# Substitutions at a nanobody interface

The target is a bacterial C_GCAxxG_C_C family protein.

Target sequence: MSTTEIQSERDEKIKDCLIKSRNCAQTSFAILQEQFGLDGDRVLKALTAFPGIALRCETCGAVTGGMMALGLVFGREELDDEQGFQTALVAARTFCQRFEQELGSTMCGDIQESKFGRKFDLVDPEQLAAWEAANPVDKCSAVVSTGVRIAAEIIAESRQG

Starting nanobody: QVQLQESGGGLVQAGGSLRLSCAASGSISGFLLMGWYRQAPGKEREFVAAINFLGKTGYADSVKGRFTISRDNAKNTVYLQMNSLKPEDTAVYYCAVGRGPFGPADYWGQGTQVTVSS

Computed backbone of the complex, before any changes:
């Protein structure tokens, strides 16, 4: 199966999961968890309120979900493991740099402004109705796909060395 | 799976009032948004009013000050009190509930007709 076919199948799973879960952070993590066999069910649970950091238009759920997957791969289990901290920090900063290069920001509000021309407070019923009318699924699944691809590339690069 | 049944529609004179009810067959306390949409003949379905899981309400500009949404979680019911009705409010009113911000409402009712005579 070619790289393009693998990415296309993953993108379909991402869209389906986003529609089912209504959660970009959990979708991002769940797809990476499946692809890499990560033992992270408790992390999936912990990510429940992470889209936009409680829907406040802060850090994008594709970023927080991706970084949790990177944490399971590169993170330390001992708080005094200085090399483990540096290794995880390098992976996380690489992710954020690549994400910013492609999408302009790691912040949900900036990405919304770029994709929709405005920000939305998704716990406000009027703004949520406006959001739903703007057909958000394709735009949001593309953002999640970008984050998942970047995280997957970082993990794959580390396993080749 | 949740089924939604609207009631309370009908024919009313301009300036009158109606109260719509939406009874759910299952728990609605876990849904992010519960609300009402309407569709007049030849027009697209439009947002009317919604209430979120925190109890915050929101309304379309055309109905603010005249319509009030509320809910009774113990009865799994959402209400829309419609006062000072205008002929422009004539439409089929749909109850809807949704789990989150990425996609259309998960469940829709069959609709109830509201007709406001001039």
């Amino acid at each position: 199966m070619s790289t393009t076919e693998i990415q296309s199948e993953r993108d379909e799973k991402i869209k389906d999961c986003l529609i089912k879960s209504r959660n970009c952070a959990q979708t991002s993590f769940a797809i990476l968890q499946e692809q890499f066999g990560l033992d992270g069910d408790r992390v999936l649970k912990a990510l429940t309120a992470f889209p936009g950091i409680a829907l406040r238009c802060e850090t994008c759920g594709a970023v927080t979900g991706g970084m949790m997957a990177l944490g399971l791969v590169f993170g330390r289990e001992e708080l005094d493991d200085e090399q483990g901290f540096q290794t995880a920090l390098v992976a996380a900063r690489t992710f954020c740099q690549r994400f910013e290069q492609e999408l302009g920001s790691t912040m949900c509000g900036d990405i919304q402004e770029s994709k929709f021309g405005r920000k939305f407070d998704l716990v406000d019923p009027e703004q949520l109705a406006a959001w739903e009318a703007a057909n958000p699924v394709d735009k949001c699944s593309a953002v999640v796909s970008t984050g998942v691809r970047i995280a997957a590339e970082i993990i794959a690069e580390s396993r080749q060395g | 799976q949740v089924q939604l049944q609207e009631s309370g529609g009908g024919l009313v004179q301009a300036g009158g009032s109606l109260r719509l009810s939406c009874a759910a067959s299952g728990s609605i306390s876990g849904f992010l948004l519960m609300g009402w949409y309407r569709q007049a003949p030849g027009k697209e379905r439009e947002f009317v009013a919604a209430i979120n899981f925190l109890g915050k309400t929101g309304y379309a500009d055309s109905v603010k000050g005249r319509f009030t949404i509320s809910r009774d979680n113990a009865k799994n019911t959402v209400y829309l009190q419609m006062n000072s009705l205008k002929p422009e409010d004539t439409a089929v009113y749909y109850c809807a509930v949704g789990r989150g911000p990425f996609g259309p409402a998960d469940y829709w009712g069959q609709g109830t007709q509201v007709t406001v005579s001039s």

All structures and binding effects here come from computation, not measurement.

## CDR1 and the target's Leu128

Does the Leu32Phe nanobody (numbered sequentially along the chain) hold onto the target as well as the starting design? Yes, and it is predicted to hold better. Leu32 only grazes target Leu122, whereas Phe32 rests against target Leu55 and Leu128. The larger ring probably covers this nonpolar patch well enough to offset a lost salt bridge between binder Lys56 and target Asp124. This variant becomes the parent, the best design so far, on which each step builds until it is beaten.

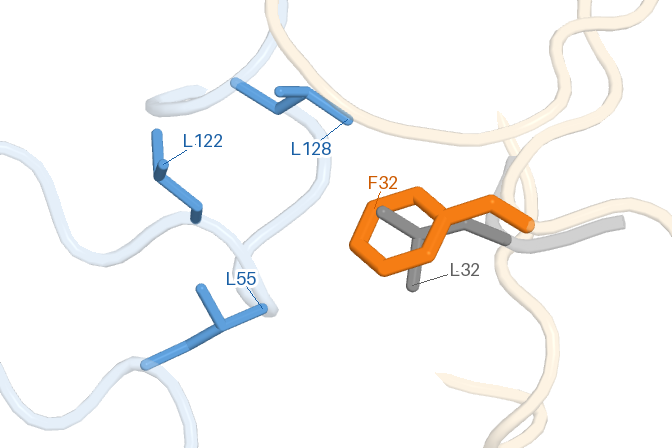
Leu32Phe, with the old side chain gray, the new one orange, and target Leu55, Leu122 and Leu128 blue. Throughout, dashed lines are the polar contacts of just the one model drawn; the text counts only contacts that most of the models share.

Would Phe32Glu give a better binder than the parent? No, a far worse one is predicted. Glutamate loses both target leucines and finds no lasting partner, presumably because a charge suits this oily surface poorly. Binder Phe102 also leaves target Cys24, and binder Gly103 loses its backbone hydrogen bond to target Arg22. Phe32 stays.

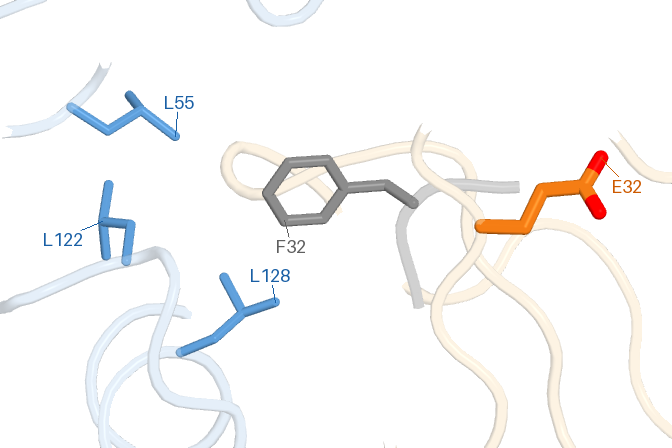
Phe32Glu beside target Leu55, Leu122 and Leu128.

Is Leu33Glu a downgrade from the parent? No, it is a predicted upgrade and is carried forward. Position 33 keeps target Pro125 but gives up Leu128. Binder Leu54 gains contact with target Val123, while binder Phe47 leaves target Glu126 and binder Pro104 loses its backbone hydrogen bond to target Arg22. These contacts do not readily explain the gain.

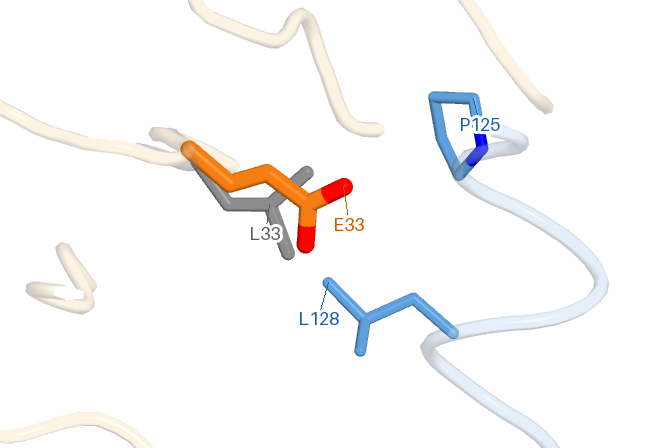
Leu33Glu with target Pro125 and Leu128.

## Across the three CDRs

Does Gly98Ala, in CDR3, strengthen, weaken or preserve binding? It preserves it, by this estimate. Neither residue touches the target consistently, so the added methyl group probably matters little. Binder Pro104 regains its backbone bond to target Arg22 without evident benefit, and the parent keeps Gly98.

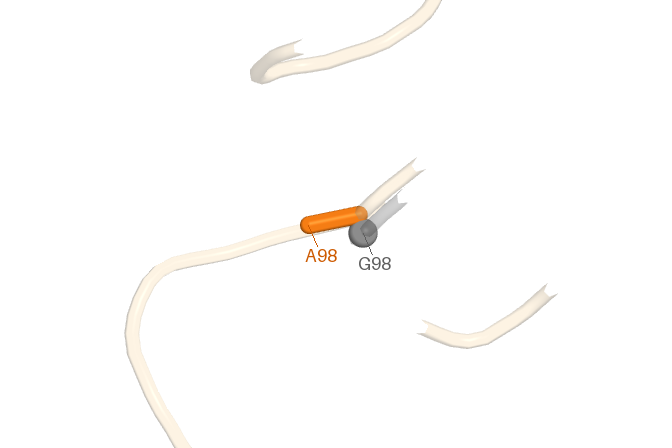
Gly98Ala, with no target residue near enough to draw.

With both Gly58Lys in CDR2 and Gly103Thr in CDR3, does the nanobody hold on as well as before? No, it is predicted to hold far less well. In the parent, Gly58 brushes target Pro125 and Glu126, and Gly103 makes a backbone hydrogen bond to target Glu132. The variant cannot be placed reliably, so its contacts are unknown. Either substitution could be responsible, and neither is kept.

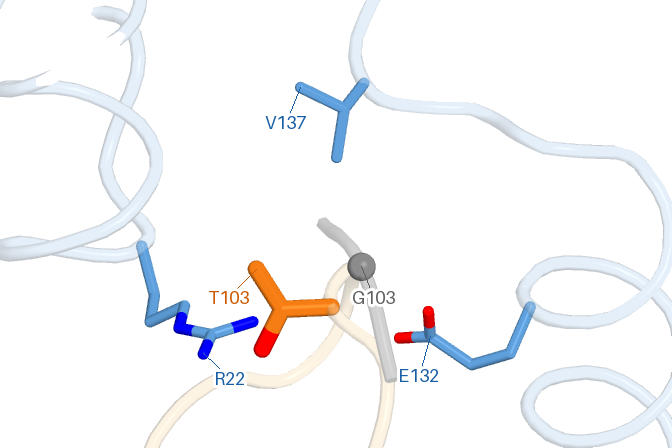
Gly103Thr, overlaid on the parent's pose, with target Arg22, Glu132 and Val137.

Would Tyr59Phe, in CDR2, make a better binder? No, the prediction is an equivalent one. Both residues hydrogen-bond to target Glu126 through the backbone, which suggests why the hydroxyl is dispensable. The parent retains Tyr59.

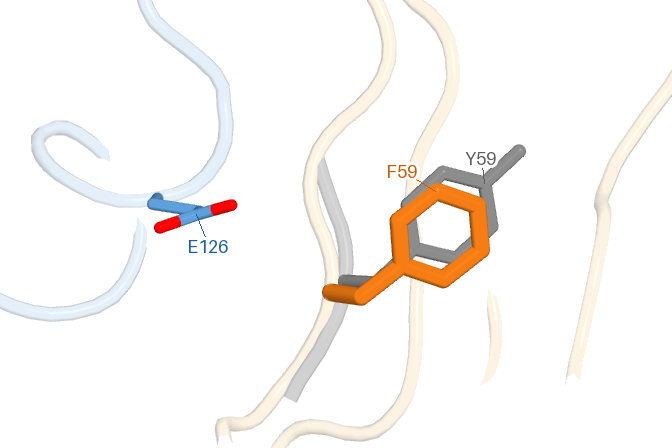
Tyr59Phe next to target Glu126.

Should pairing Met34Val with Phe102Tyr count as a downgrade? No, it is a computed upgrade, and both enter the parent. Position 34, in CDR1, has no regular target contact before or after. In CDR3, Tyr102 keeps the ring's packing against target Leu18, Arg22, Trp131 and Cys140, but loses Cys24 and a backbone bond to Arg22. Binder Phe53 newly meets target Val123. This step cannot tell us which substitution brings the gain.

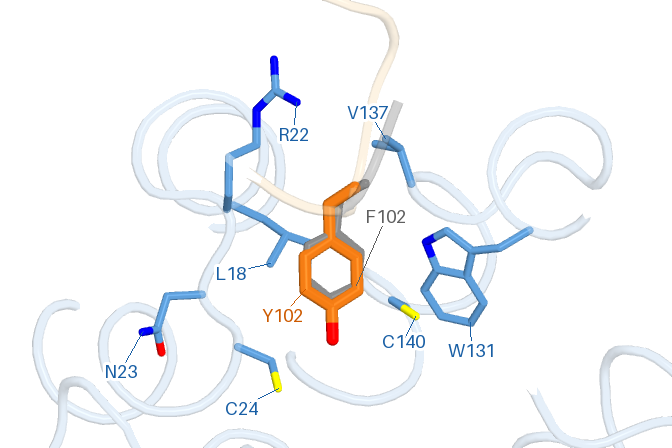
Phe102Tyr among target residues including Leu18, Arg22, Cys24, Trp131 and Cys140.

Is binding strengthened, weakened or preserved by Gly58Asp? It is greatly weakened, by this estimate. Where glycine scarcely reaches target Pro125 and Glu126, aspartate presses on both, bringing two negative charges together. Target Glu126 loses its hydrogen bond to binder Tyr59 and its salt bridge to binder Lys64, and binder Phe47 leaves target Ala129. Crowding and repulsion may both contribute. Gly58 stays.

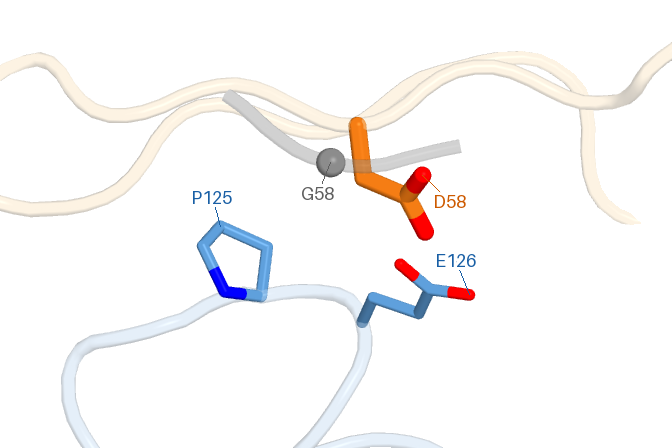
Gly58Asp with target Pro125 and Glu126.

Does the Asn52Glu variant keep the parent's hold on the target? No, its predicted hold is far weaker, and it is dropped. Asn52, in CDR2, hydrogen-bonds to the backbone of target Val123 and lies against Pro125. No dependable pose emerges for the variant, but glutamate is longer and cannot donate a side-chain hydrogen bond, so it plausibly spoils that fit.

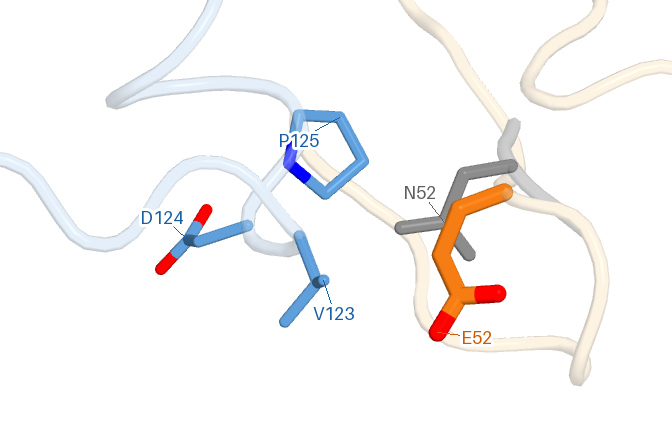
Asn52Glu near target Val123, Asp124 and Pro125.

## CDR3 and the pocket at target Trp131

Would Tyr102Gly yield a better binder? No, a worse one is expected, so tyrosine remains. The ring's packing against target Leu18, Arg22, Trp131 and Cys140 gives way to glancing contacts with Arg22, Trp131, Pro136 and Val137. Binder Arg99 loses its hydrogen bond to the backbone of target Lys20, though it also escapes the like charge of Arg22. Binder Pro101 gains target Leu55, apparently too little to repay an emptied pocket.

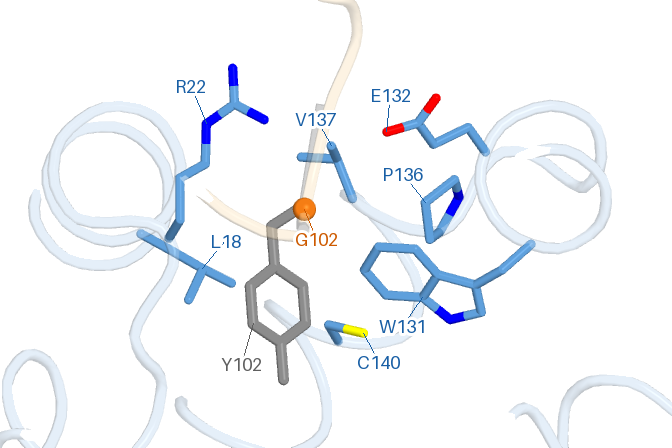
Tyr102Gly with target residues including Arg22, Trp131, Pro136 and Val137.

Is Tyr102Lys a downgrade? Yes, a large one in the prediction, and it is discarded. Lysine still lies along target Arg22 and Trp131, and binder Pro101 again reaches target Leu55, but target Leu18 and Cys140 are lost. A charge in this largely nonpolar pocket seems to cost more than leaving it empty.

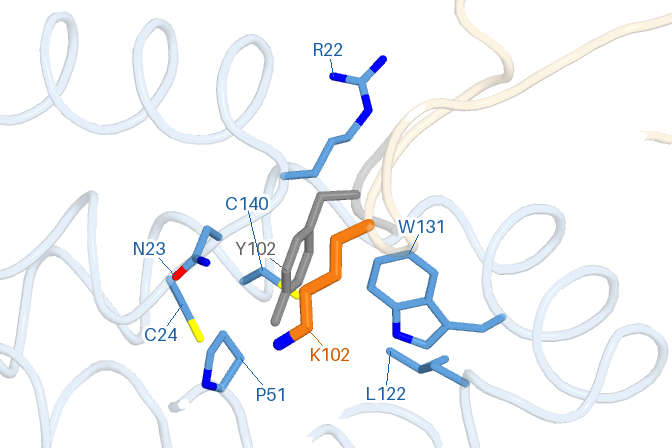
Tyr102Lys amid target residues including Arg22, Trp131 and Cys140.

Does Tyr102Trp strengthen, weaken or preserve binding? It weakens it, as modelled, and the parent stands. Tryptophan keeps all of tyrosine's partners and adds target Asn23 and Cys24. Binder Pro101 gains target Leu55, while binder Phe53 loses target Val123. The added contacts do not explain a decline, though the bulkier ring may nudge the nanobody out of position.

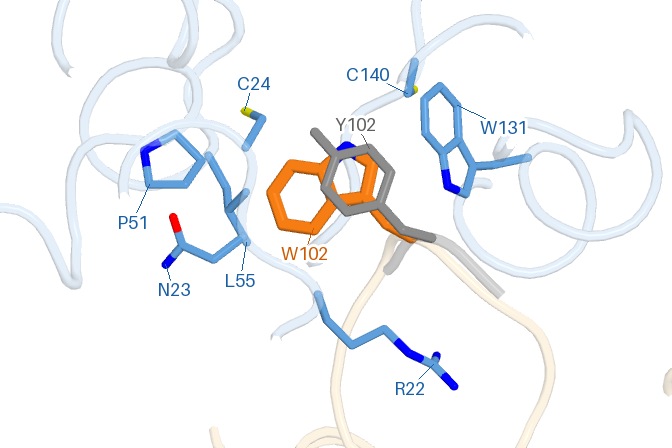
Tyr102Trp with target residues including Arg22, Asn23, Cys24 and Trp131.

## CDR2 at target Pro125, CDR3 at target Arg22

Does a variant carrying Ala50Tyr and Tyr102Glu hold on as well as the parent? No, its computed hold is far poorer, and neither substitution is kept. Ala50, in CDR2, lightly touches target Pro125, and Tyr102 fills the pocket, but the variant has no trustworthy pose to compare. Bulk at 50, charge at 102 or both could be at fault.

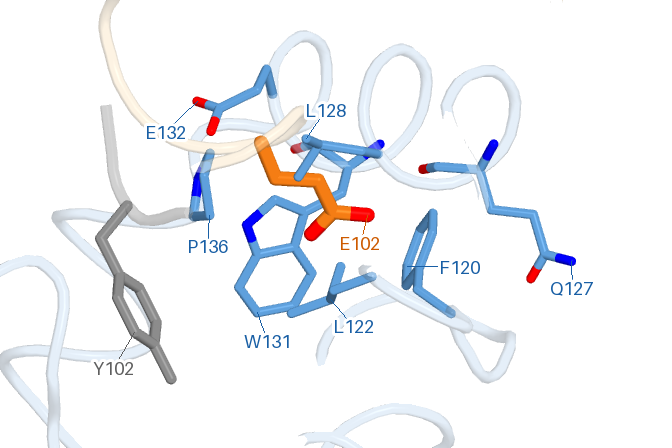
Tyr102Glu, overlaid on the parent's pose, with target residues including Leu122, Leu128, Trp131 and Glu132.

Would choosing Gly58Leu give a better binder? No, a much worse one is predicted. Leucine turns glycine's faint contact with target Pro125 and Glu126 into close packing. Meanwhile binder Phe47, Asn52 and Tyr59 lose their respective contacts with target Ala129, Pro125 and Glu126. Since leucine is neutral, charge alone is unlikely to explain this position's sensitivity, and there may be no room for a side chain. Glycine is retained.

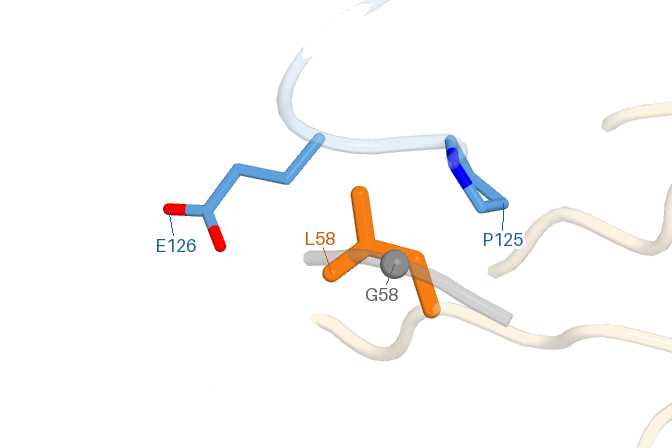
Gly58Leu beside target Pro125 and Glu126.

Should Gly58Pro be considered a downgrade? Yes, a severe predicted one, so the parent is unchanged. Glycine sits just at the edge of target Pro125 and Glu126, while the proline variant's placement is too uncertain to read. Together with aspartate and leucine, it suggests that this site needs glycine's small size, its backbone freedom or both.

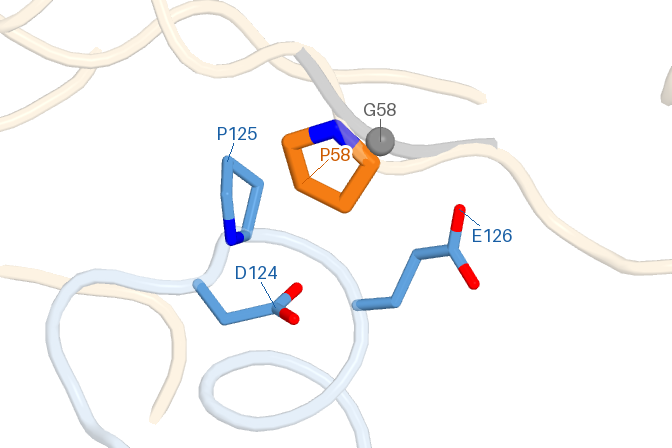
Gly58Pro, overlaid on the parent's pose, with target Asp124, Pro125 and Glu126.

Does Tyr102Asp leave binding stronger, weaker or the same? Far weaker, by this estimate, and it is set aside. Aspartate contacts target Arg22 and forms a backbone hydrogen bond to it, but abandons Leu18, Trp131 and Cys140. Neither that bond nor binder Pro101 reaching target Leu55 appears to replace the ring.

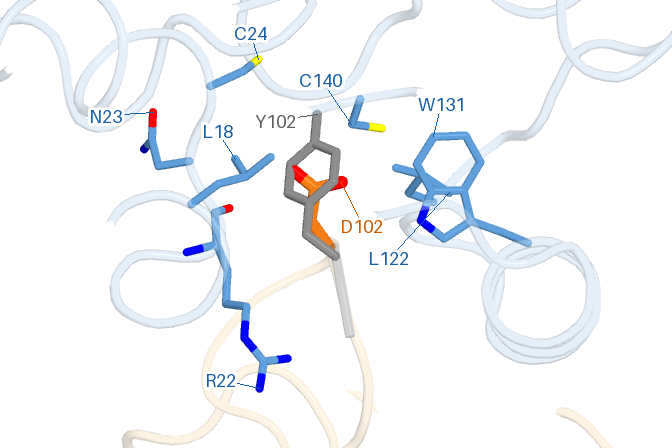
Tyr102Asp among target residues including Leu18, Arg22, Trp131 and Cys140.

With Tyr102Glu alone, does the nanobody hold on as well as before? No, it is predicted to hold far less well, and Tyr102 stays. Glutamate touches target Arg22 and Cys24 but misses Leu18, Trp131 and Cys140. Binder Pro101 gains target Leu55, and binder Glu33 comes near the like charge of target Glu132. The pocket again seems to reject charge, and this substitution could account for the earlier paired loss without Ala50Tyr.

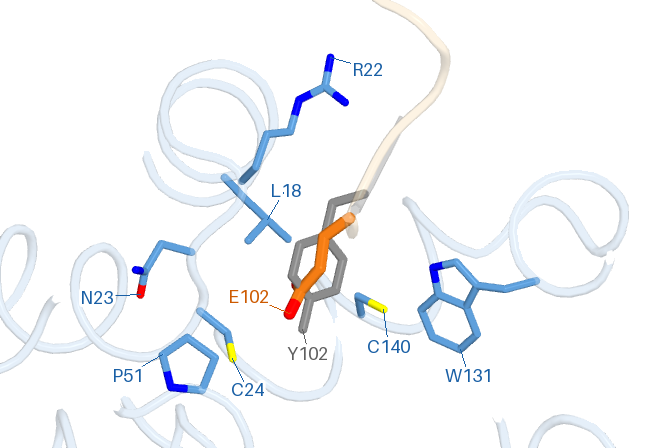
Tyr102Glu with target residues including Leu18, Arg22, Cys24 and Trp131.

Would Gly100Asn, in CDR3, improve on the parent? No, a worse binder is expected, and it is not adopted. Position 100 trades its backbone hydrogen bond to target Arg22 for packing, and binder Gly98 bonds to that arginine instead. Binder Arg99 leaves target Lys20 and Arg22 to hydrogen-bond with the backbone of Pro125 and rest on Leu128. The loop seems to adopt a less favorable arrangement without this glycine.

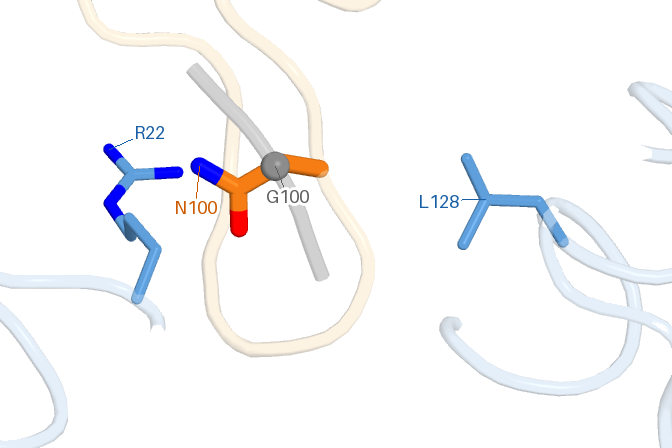
Gly100Asn with target Arg22 and Leu128.

## The whole interface

The best design carries Leu32Phe, Leu33Glu, Met34Val and Phe102Tyr. It is predicted to bind far better than the starting nanobody, with a confidently modelled interface.

Final sequence: QVQLQESGGGLVQAGGSLRLSCAASGSISGFFEVGWYRQAPGKEREFVAAINFLGKTGYADSVKGRFTISRDNAKNTVYLQMNSLKPEDTAVYYCAVGRGPYGPADYWGQGTQVTVSS

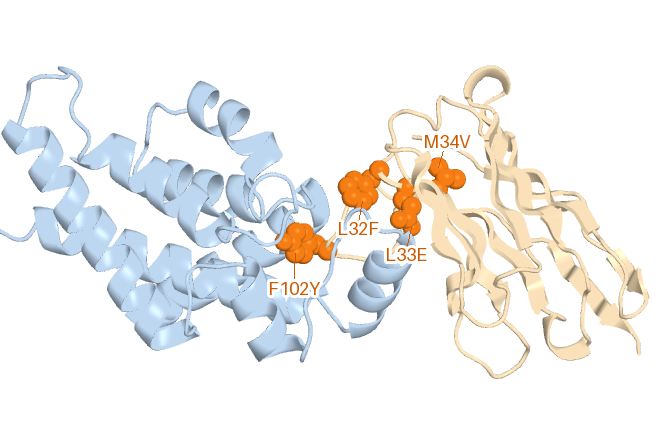
The final complex, with the target pale blue, the binder pale orange and side chains that differ from the start as orange spheres.

The predictions favor two aromatic anchors on the binder: Phe32 against target Leu55 and Leu128, and a single ring at 102 among target Leu18, Arg22, Trp131 and Cys140. They also favor Glu33 over leucine, for unclear reasons, while the gain from Val34 and Tyr102 is established only for the pair.

Along the target's stretch from Val123 to Glu126, they favor a short amide at binder position 52 and glycine at 58, with either tyrosine or phenylalanine at 59. In the modelled complex, binder Phe53 and Leu54 cover target Val123, and binder Lys64 and Asp106 form salt bridges with target Glu126 and Arg22, respectively. Binder Gly100 and Gly103 supply backbone hydrogen bonds.

The changes to avoid most, according to the predictions, are glutamate at 32 or 52, charge at 102 and replacement of Gly58. Glycine or tryptophan at 102 and asparagine at 100 cost less but are also disfavored.